# Minibinder replacements against a four helix bundle protein

The target is a four helix bundle protein from Acidobacteriota.

Target sequence: MTRTRHYRDLIAWQKSMELARAIYGASEEFPKSETFGLRMQLRRSAVSVASHIADGHGRLTDVENRKCLSAARGALNELQTQTELATSLSFIAPALAEQLLDLSVEVAKLMNGLLGVLEKETR

Starting binder sequence: MKLTRAELLSWARQDERLAEEDGNPNFRAVAELFRQLIASLDRNGEVSDEEAERIGELVIEYYGRVLEYEDERFQ

A model of the two together, with the target as the first chain:
């Protein structure tokens, strides 16, 4: 039990959760007009990254894991674009946007590391 | 606020997939909210701004519950 490996032991997952919580904080003050706009879309993209990483880790094959990680990268790309757009619209202060994008780059690097390992181990 | 059926369906399917594969029930709750909007769009030809805003706030709240579920489940 205490030795069971789980997706929460993945650094990529841990950082994706940190990113998601930061996105929630940053988007809390967005205008009501953005309820289904950037406020919702940023939050969905952020939680989707973490969930895709967790889902991929639970898969039985490296091929299926890679598909889930690819989906996580797609969600992360959406998050990064949406963060830059929100910043350009002054919904996010520039200093906070820099912190969010730095976190997102760290998540991207960690996910790319996982994908690299899976590619080397996939026949 | 203009919501298209294609957007709503894409969002609902994504969350349904996550709910089925990840086991986090809050994704299903979100997907059902998107499907309520689809049902309204199908019946009325549009979704009122008030219904869209109300459902959108619930979607945002349930996404927050996804994070709480993951955090508490494994701490």
């Amino acid at each position: 039990m205490t030795r069971t490996r789980h997706y929460r032991d993945l650094i990529a997952w841990q950082k994706s959760m940190e990113l998601a919580r930061a996105i929630y904080g940053a988007s809390e003050e967005f205008p009501k007009s953005e309820t289904f706009g950037l406020r919702m879309q940023l939050r969905r993209s952020a939680v989707s990254v973490a969930s895709h990483i967790a889902d991929g880790h639970g898969r039985l094959t490296d091929v299926e894991n890679r598909k889930c990680l690819s989906a996580a990268r797609g969600a992360l790309n959406e998050l990064q674009t949406q963060t830059e757009l929100a910043t350009s619209l002054s919904f996010i202060a520039p200093a906070l946007a820099e912190q969010l994008l730095d976190l997102s780059v760290e998540v991207a690097k960690l996910m790319n590391g996982l994908l690299g390992v899976l590619e080397k181990e996939t026949r | 606020m203009k919501l298209t059926r294609a957007e709503l369906l894409s969002w609902a399917r994504q969350d349904e997939r996550l709910a089925e594969e990840d086991g986090n029930p809050n994704f299903r709750a979100v997907a059902e909210l998107f499907r309520q909007l689809i049902a309204s769009l199908d019946r009325n030809g549009e979704v009122s701004d008030e219904e869209a805003e109300r459902i959108g706030e619930l979607v945002i709240e349930y996404y927050g519950r996804v994070l709480e579920y993951e955090d508490e489940r494994f701490q």

All structures and effects on binding are computed rather than measured, so they may be mistaken.

## F27W/V59F

Problem: Binder F27 rests against target V47 and S51, and binder V59 against target M40. What follows when F27W/V59F enlarges both?

Solution: The candidate ranks worse than the starting design, which remains the incumbent, the best design so far. The model cannot place it reliably on the target. One or both larger rings may not fit the available space.

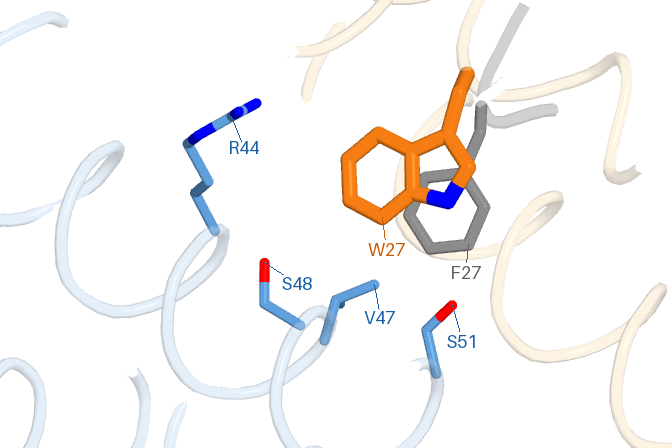
F27W near target V47 and S51, with the old side chain gray, the new one orange and target residues blue. Here and below, any dashes link polar atoms that lie close in one sampled model; the discussion ignores those that don't recur across predictions.

## D22N/F27Y/Y63S/L67V

Problem: Binder D22 hydrogen bonds to target S51, which binder F27 also touches. Binder Y63 hydrogen bonds to target R44 and meets V47, while binder L67 covers target M17, A20 and V47. How does D22N/F27Y/Y63S/L67V fare?

Solution: Predicted affinity is far lower, and no dependable complex emerges. Shrinking binder positions 63 and 67 plausibly uncovers nonpolar surface, although the four effects cannot be separated.

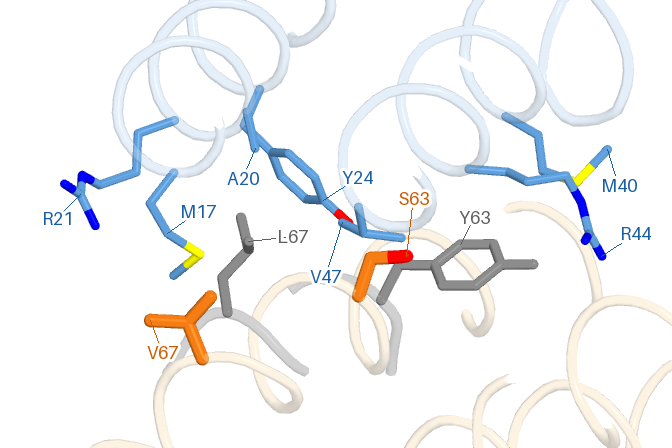
L67V and Y63S laid onto the incumbent's pose, near target M17, A20, R44 and V47.

## G64L/D71E

Problem: Binder G64 makes a backbone hydrogen bond to target Y24, and binder D71 forms a salt bridge with target R21. What does G64L/D71E do?

Solution: This is a far better predicted binder and becomes the incumbent. Both interactions survive, while binder L64 adds side-chain contact with target Y24 and binder E71 reaches target W13 and M17. Neighboring contacts rearrange, with binder Y63 losing its hydrogen bond to target R44. Extra buried surface may explain the gain, as may leucine's greater preference for a helix compared with glycine.

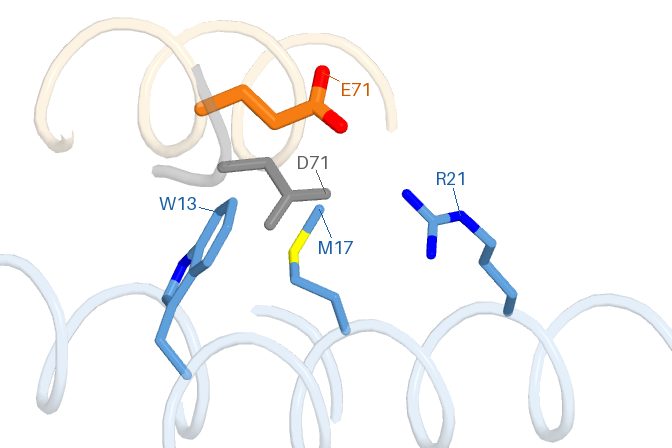
D71E beside target W13, M17 and R21, with the old binder laid onto the new pose.

## Q14D/N24D/F34L/L64V

Problem: Binder Q14 hydrogen bonds to target R44, and binder N24 grazes target S51. Binder F34 meets target F36 and M40, and binder L64 lies against target Y24. Where does Q14D/N24D/F34L/L64V rank?

Solution: It ranks far worse, with no trustworthy placement. The shorter side chains may fall short of their partners, and valine, which branches next to the backbone, suits a helix less well than leucine.

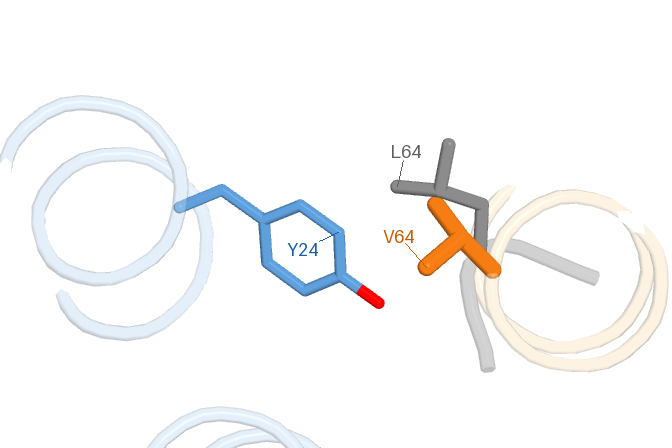
L64V laid onto the incumbent's pose beside target Y24.

## Y63V/E70D

Problem: Binder Y63 lies along target R44 and V47. Binder E70 touches target W13 and A54 and hydrogen bonds to S51. What happens when Y63V/E70D shortens both?

Solution: The predicted effect is strongly negative, and the binding geometry is uncertain. Aspartate preserves the charge, so lost reach or a less stable helix is a likelier cause.

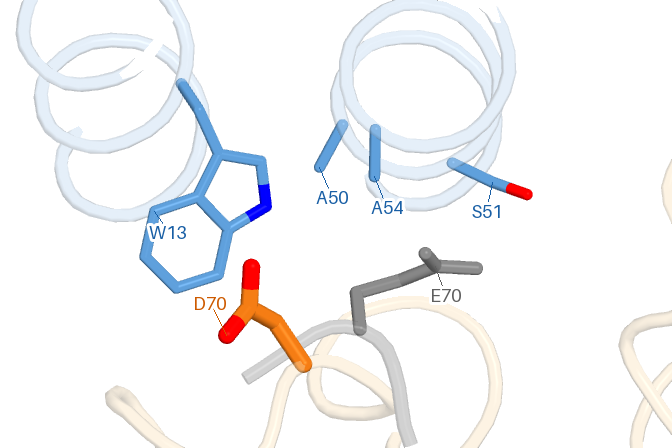
E70D laid onto the incumbent's pose, near target W13, S51 and A54.

## D15H/E53L/I60M/F74L

Problem: Binder D15 brushes target R44, binder E53 pairs with target K32, and binder I60 contacts target Y24. Binder F74 spans target D9, L10, W13, A54 and H57. How does D15H/E53L/I60M/F74L compare?

Solution: Predicted affinity is higher, and all four replacements carry forward. Binder M60 keeps a backbone hydrogen bond to target Y24 and extends across R39, M40 and R43. Binder L53 leans on target K32, binder L74 retains target W13, A54 and H57, and binder H15 stays peripheral. Flexible methionine may suit the nonpolar stems of the arginines, but its contribution is not isolated.

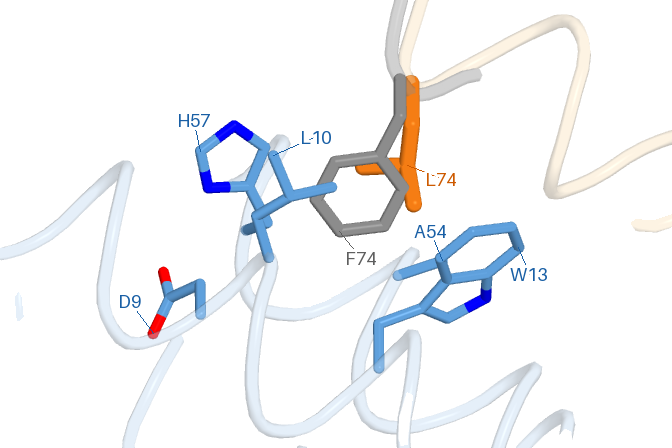
F74L among target D9, L10, W13, A54 and H57.

## Y63T/E70K

Problem: Binder Y63 now contacts target M40, R43, R44 and V47, while binder E70 still hydrogen bonds to target S51. What is the effect of Y63T/E70K?

Solution: The pair is predicted to be very harmful, leaving no credible bound arrangement. Threonine probably cannot cover the surface that tyrosine does, and lysine cannot accept a hydrogen bond as glutamate can.

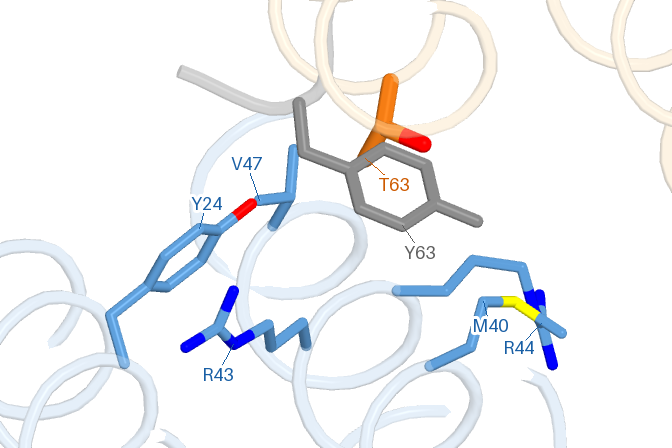
Y63T near target M40, R43, R44 and V47.

## D22T/M60E/Y63L/L74F

Problem: Binder D22 hydrogen bonds to target S51 and H52, close to the similarly charged D55. Binder M60 and Y63 share target M40 and R43, and binder L74 meets target W13, A54 and H57. What does D22T/M60E/Y63L/L74F change?

Solution: Predicted affinity is about the same, so the incumbent stays. Binder T22 keeps the bond to target S51, binder E60 forms salt bridges with target R39 and R43, and binder F74 regains target D9 and L10. Binder L63 touches only target R43 and R44. Gains may offset losses, and in this company position 63 does not need a ring.

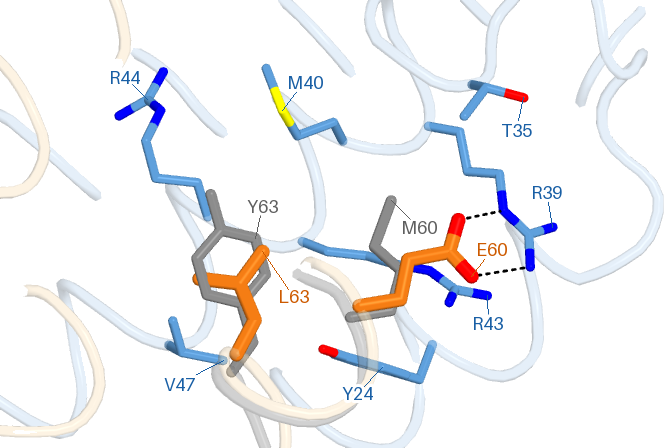
M60E and Y63L near target R39, M40, R43 and R44.

## L53S/M60I/Y63M/L64F

Problem: Binder L53 touches target K32, binder M60 and Y63 cover the target helix from R39 to V47, and binder L64 meets target Y24. How does L53S/M60I/Y63M/L64F fare?

Solution: It is a far poorer predicted binder whose position is unresolved. Earlier incumbents accommodate isoleucine at 60, so suspicion falls more on the other replacements, such as a bulky phenylalanine crowding target Y24.

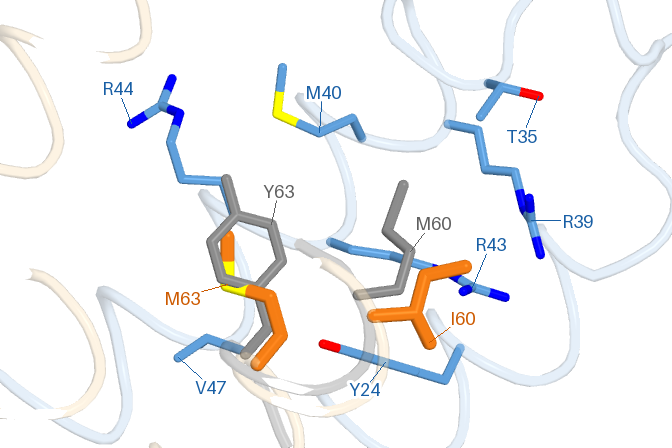
M60I and Y63M near target Y24, R39, M40, R43 and V47.

## L3W/W11F/D22R/M60Y

Problem: Binder L3 and W11 contact target F36, binder D22 bonds to target S51 and H52, and binder M60 lies across target R39, M40 and R43. What follows from L3W/W11F/D22R/M60Y?

Solution: The candidate ranks far worse and docks differently. Binder W3 and F11 meet target K32 and S33, binder R22 skims target S88 and L89, and binder Y60 moves to target L38, Q41, Q82 and L85. These new contacts probably reflect a poor fit at the original site.

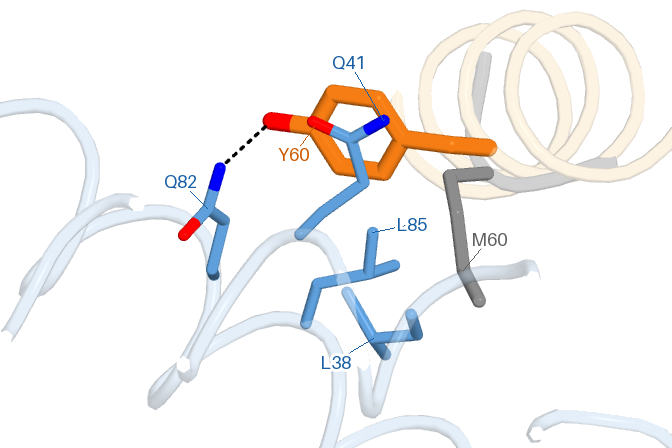
M60Y near target L38, Q41, Q82 and L85, with the old binder laid onto the new pose.

## F34L/E70Q

Problem: Binder F34 sits against target F36 and M40, and binder E70 against target S51 and A54. F34L/E70Q removes a ring and a charge. With what result?

Solution: Predicted affinity is much lower, and the binder shifts. Its L34 hardly reaches target F36, while its Q70 meets target Y7 and A54 without the bond to S51. Weakening two widely separated anchors may let it slide.

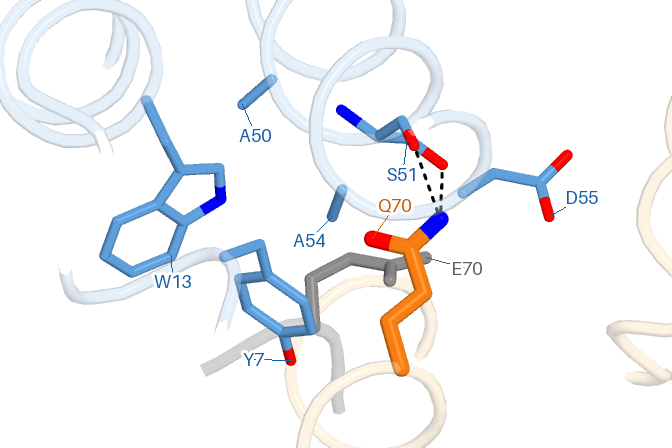
E70Q near target Y7, W13, S51 and A54.

## M1Q/E21F/L67F/E70R

Problem: Binder M1 touches target F36, and binder E21 has a backbone hydrogen bond with target R59. Binder L67 contacts target M17 and V47, and binder E70 bonds to target S51. Where does M1Q/E21F/L67F/E70R rank?

Solution: It ranks far worse, and its contacts cannot be assigned with confidence. Phenylalanine may overfill the space at 67, or arginine may disrupt the hydrogen bond at 70.

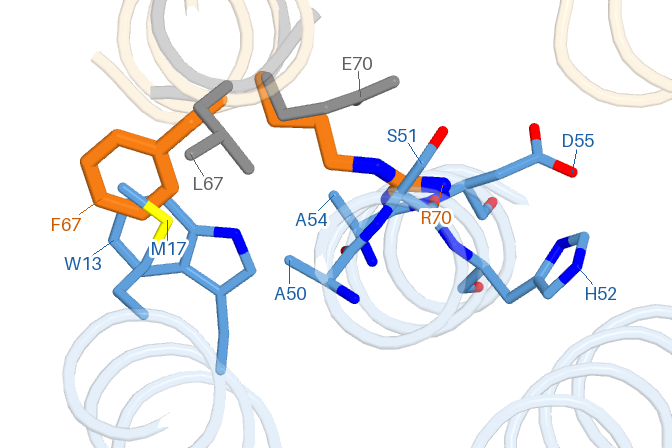
E70R and L67F laid onto the incumbent's pose, near target W13, M17, S51 and A54.

## V59Y/E71M

Problem: Binder V59 contacts target M40, and binder E71 lies against target W13. What does V59Y/E71M do?

Solution: The predicted effect is sharply negative, with no convincing complex. Both candidates with an aromatic residue at 59 lose ground, which suggests limited room beside target M40, though neither tests that position alone.

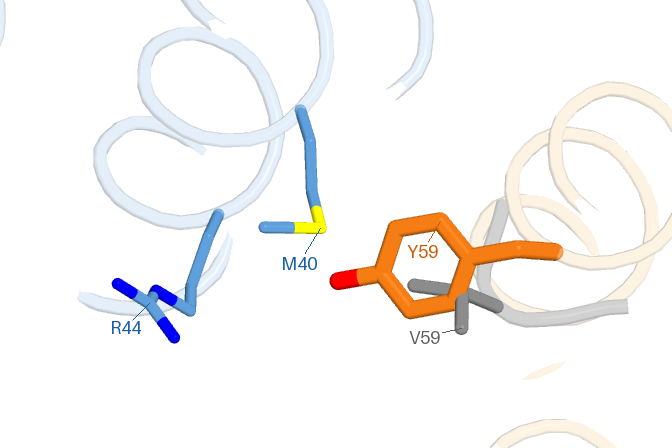
V59Y beside target M40 and R44.

## A52L/I55A

Problem: Binder A52 and I55 each make only glancing contact with target F36. What happens when A52L/I55A enlarges one and trims the other?

Solution: The result is a much poorer predicted binder. Binder L52 does settle against target F36, but binder Q14 loses its hold on target R44, and binder D22 sits less snugly against target S51. Alanine at 55 remains marginal at the interface and may leave a gap within the binder itself.

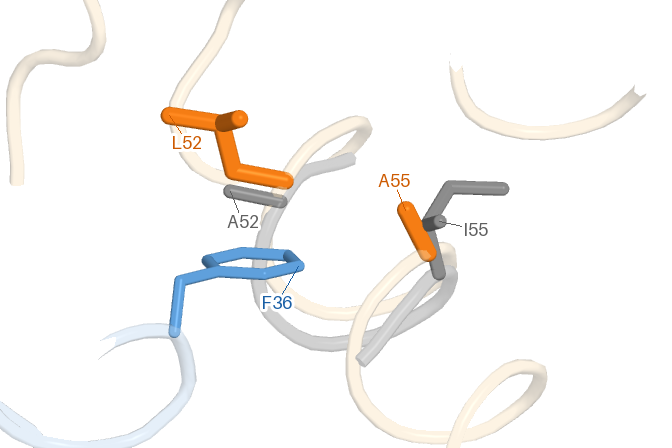
A52L and I55A beside target F36.

## E21D/E70D

Problem: Binder E21 makes a backbone hydrogen bond with target R59, and binder E70 engages target S51 and A54. How do the shorter acids of E21D/E70D compare?

Solution: They are predicted to be very harmful. Binder D21 lies near the negative target D55, binder D70 only grazes target Y7, R8 and W13, and binder D22 loses target H52. Repulsion and insufficient reach are both plausible causes.

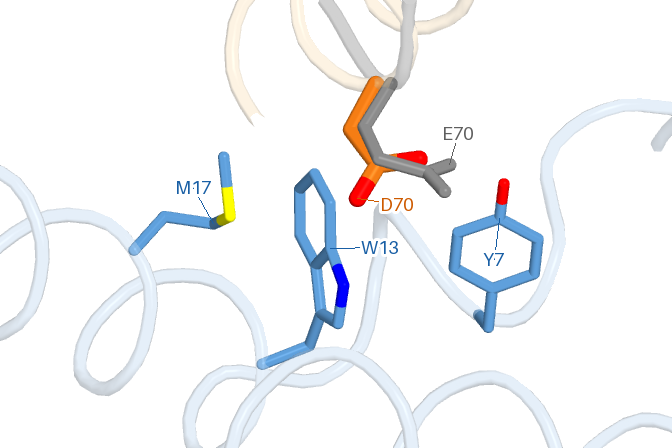
E70D near target Y7, W13 and M17, with the old binder laid onto the new pose.

## L3I/R73N

Problem: Binder L3 rests on target F36, while binder R73 lightly contacts target D55. What is the effect of L3I/R73N?

Solution: Predicted affinity is far lower. Binder I3 still meets target F36, and binder N73 has no consistent partner. Losing a positive charge near target D55 may matter, but the contacts do not explain so large a drop.

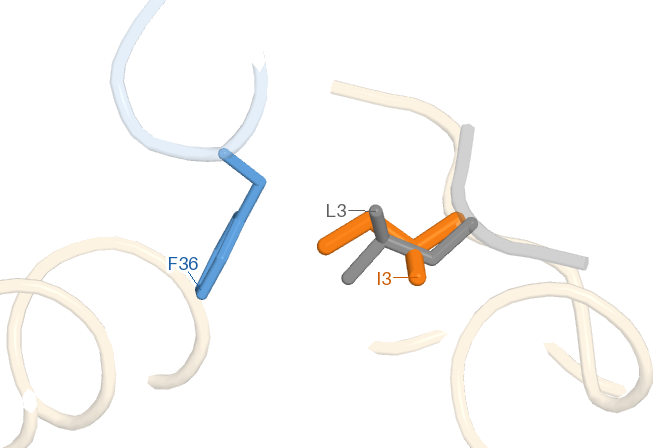
L3I beside target F36.

## L37I/V66L

Problem: Binder L37 is at the fringe of target F36, and binder V66 sits against target V47. How does L37I/V66L fare?

Solution: It ranks far worse, without a reliable docking position. Both side chains stay nonpolar, so shape is the likely issue: leucine may crowd target V47, or isoleucine may disturb the binder's second helix.

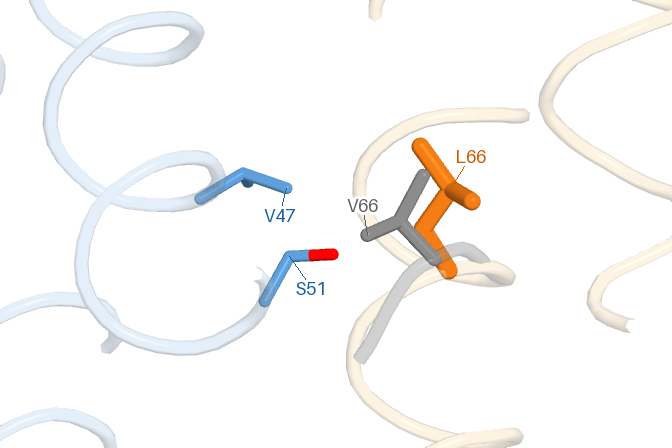
V66L near target V47 and S51.

## D22T/L53E

Problem: Binder D22 hydrogen bonds to target S51 and H52 next to D55, and binder L53 leans on target K32. What does D22T/L53E do?

Solution: The predicted effect is positive, and the candidate becomes the incumbent. Binder T22 touches target S51 and H52 without the hydrogen bonds, the restored binder E53 forms a salt bridge with target K32, and binder E70 gains contact with target W13. Better charge matching probably helps, since an acid is removed near target D55 and another returns beside a lysine.

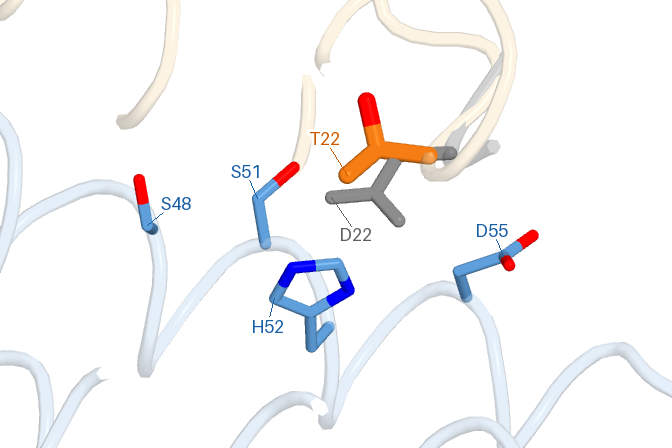
D22T near target S48, S51, H52 and D55.

## D15H/D22T/I60M/G64L/D71E/F74L

The best design overall carries these replacements and is a far better predicted binder than the start, with a confidently modelled interface.

Final binder sequence: MKLTRAELLSWARQHERLAEETGNPNFRAVAELFRQLIASLDRNGEVSDEEAERIGELVMEYYLRVLEYEEERLQ

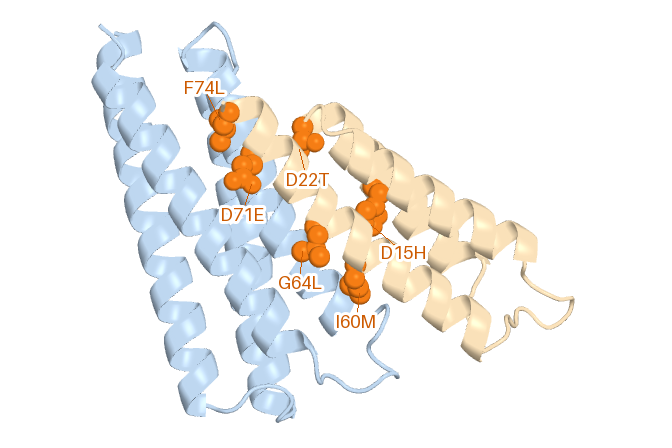
The final complex, with the target pale blue, the binder pale orange and side chains that differ from the start as orange spheres.

## What this target wants from a binder

The predictions favor a closely fitted, largely nonpolar face on the binder's third helix. This means a long, flexible side chain at 60 across target R39, M40 and R43, a large one at 63 over target R44 and V47, and leucines at 64, 67 and 74 against target Y24, M17 and W13, respectively. Binder M1, L3, W11 and F34 add a nonpolar cluster around target F36.

Among polar residues, the predictions favor glutamate at 70 reaching target S51, at 71 beside target W13 and at 53 facing target K32. The best design also keeps binder Q14 at target R44, with neutral binder T22 and positive binder R73 near target D55.

Candidates rank worse with aromatics at 59, 64 or 67, small residues at 63, leucine at 34 or 66, or any tested replacement of binder E70. Even conservative swaps deserve caution. Because every candidate combines replacements, each preference at a single position remains an inference.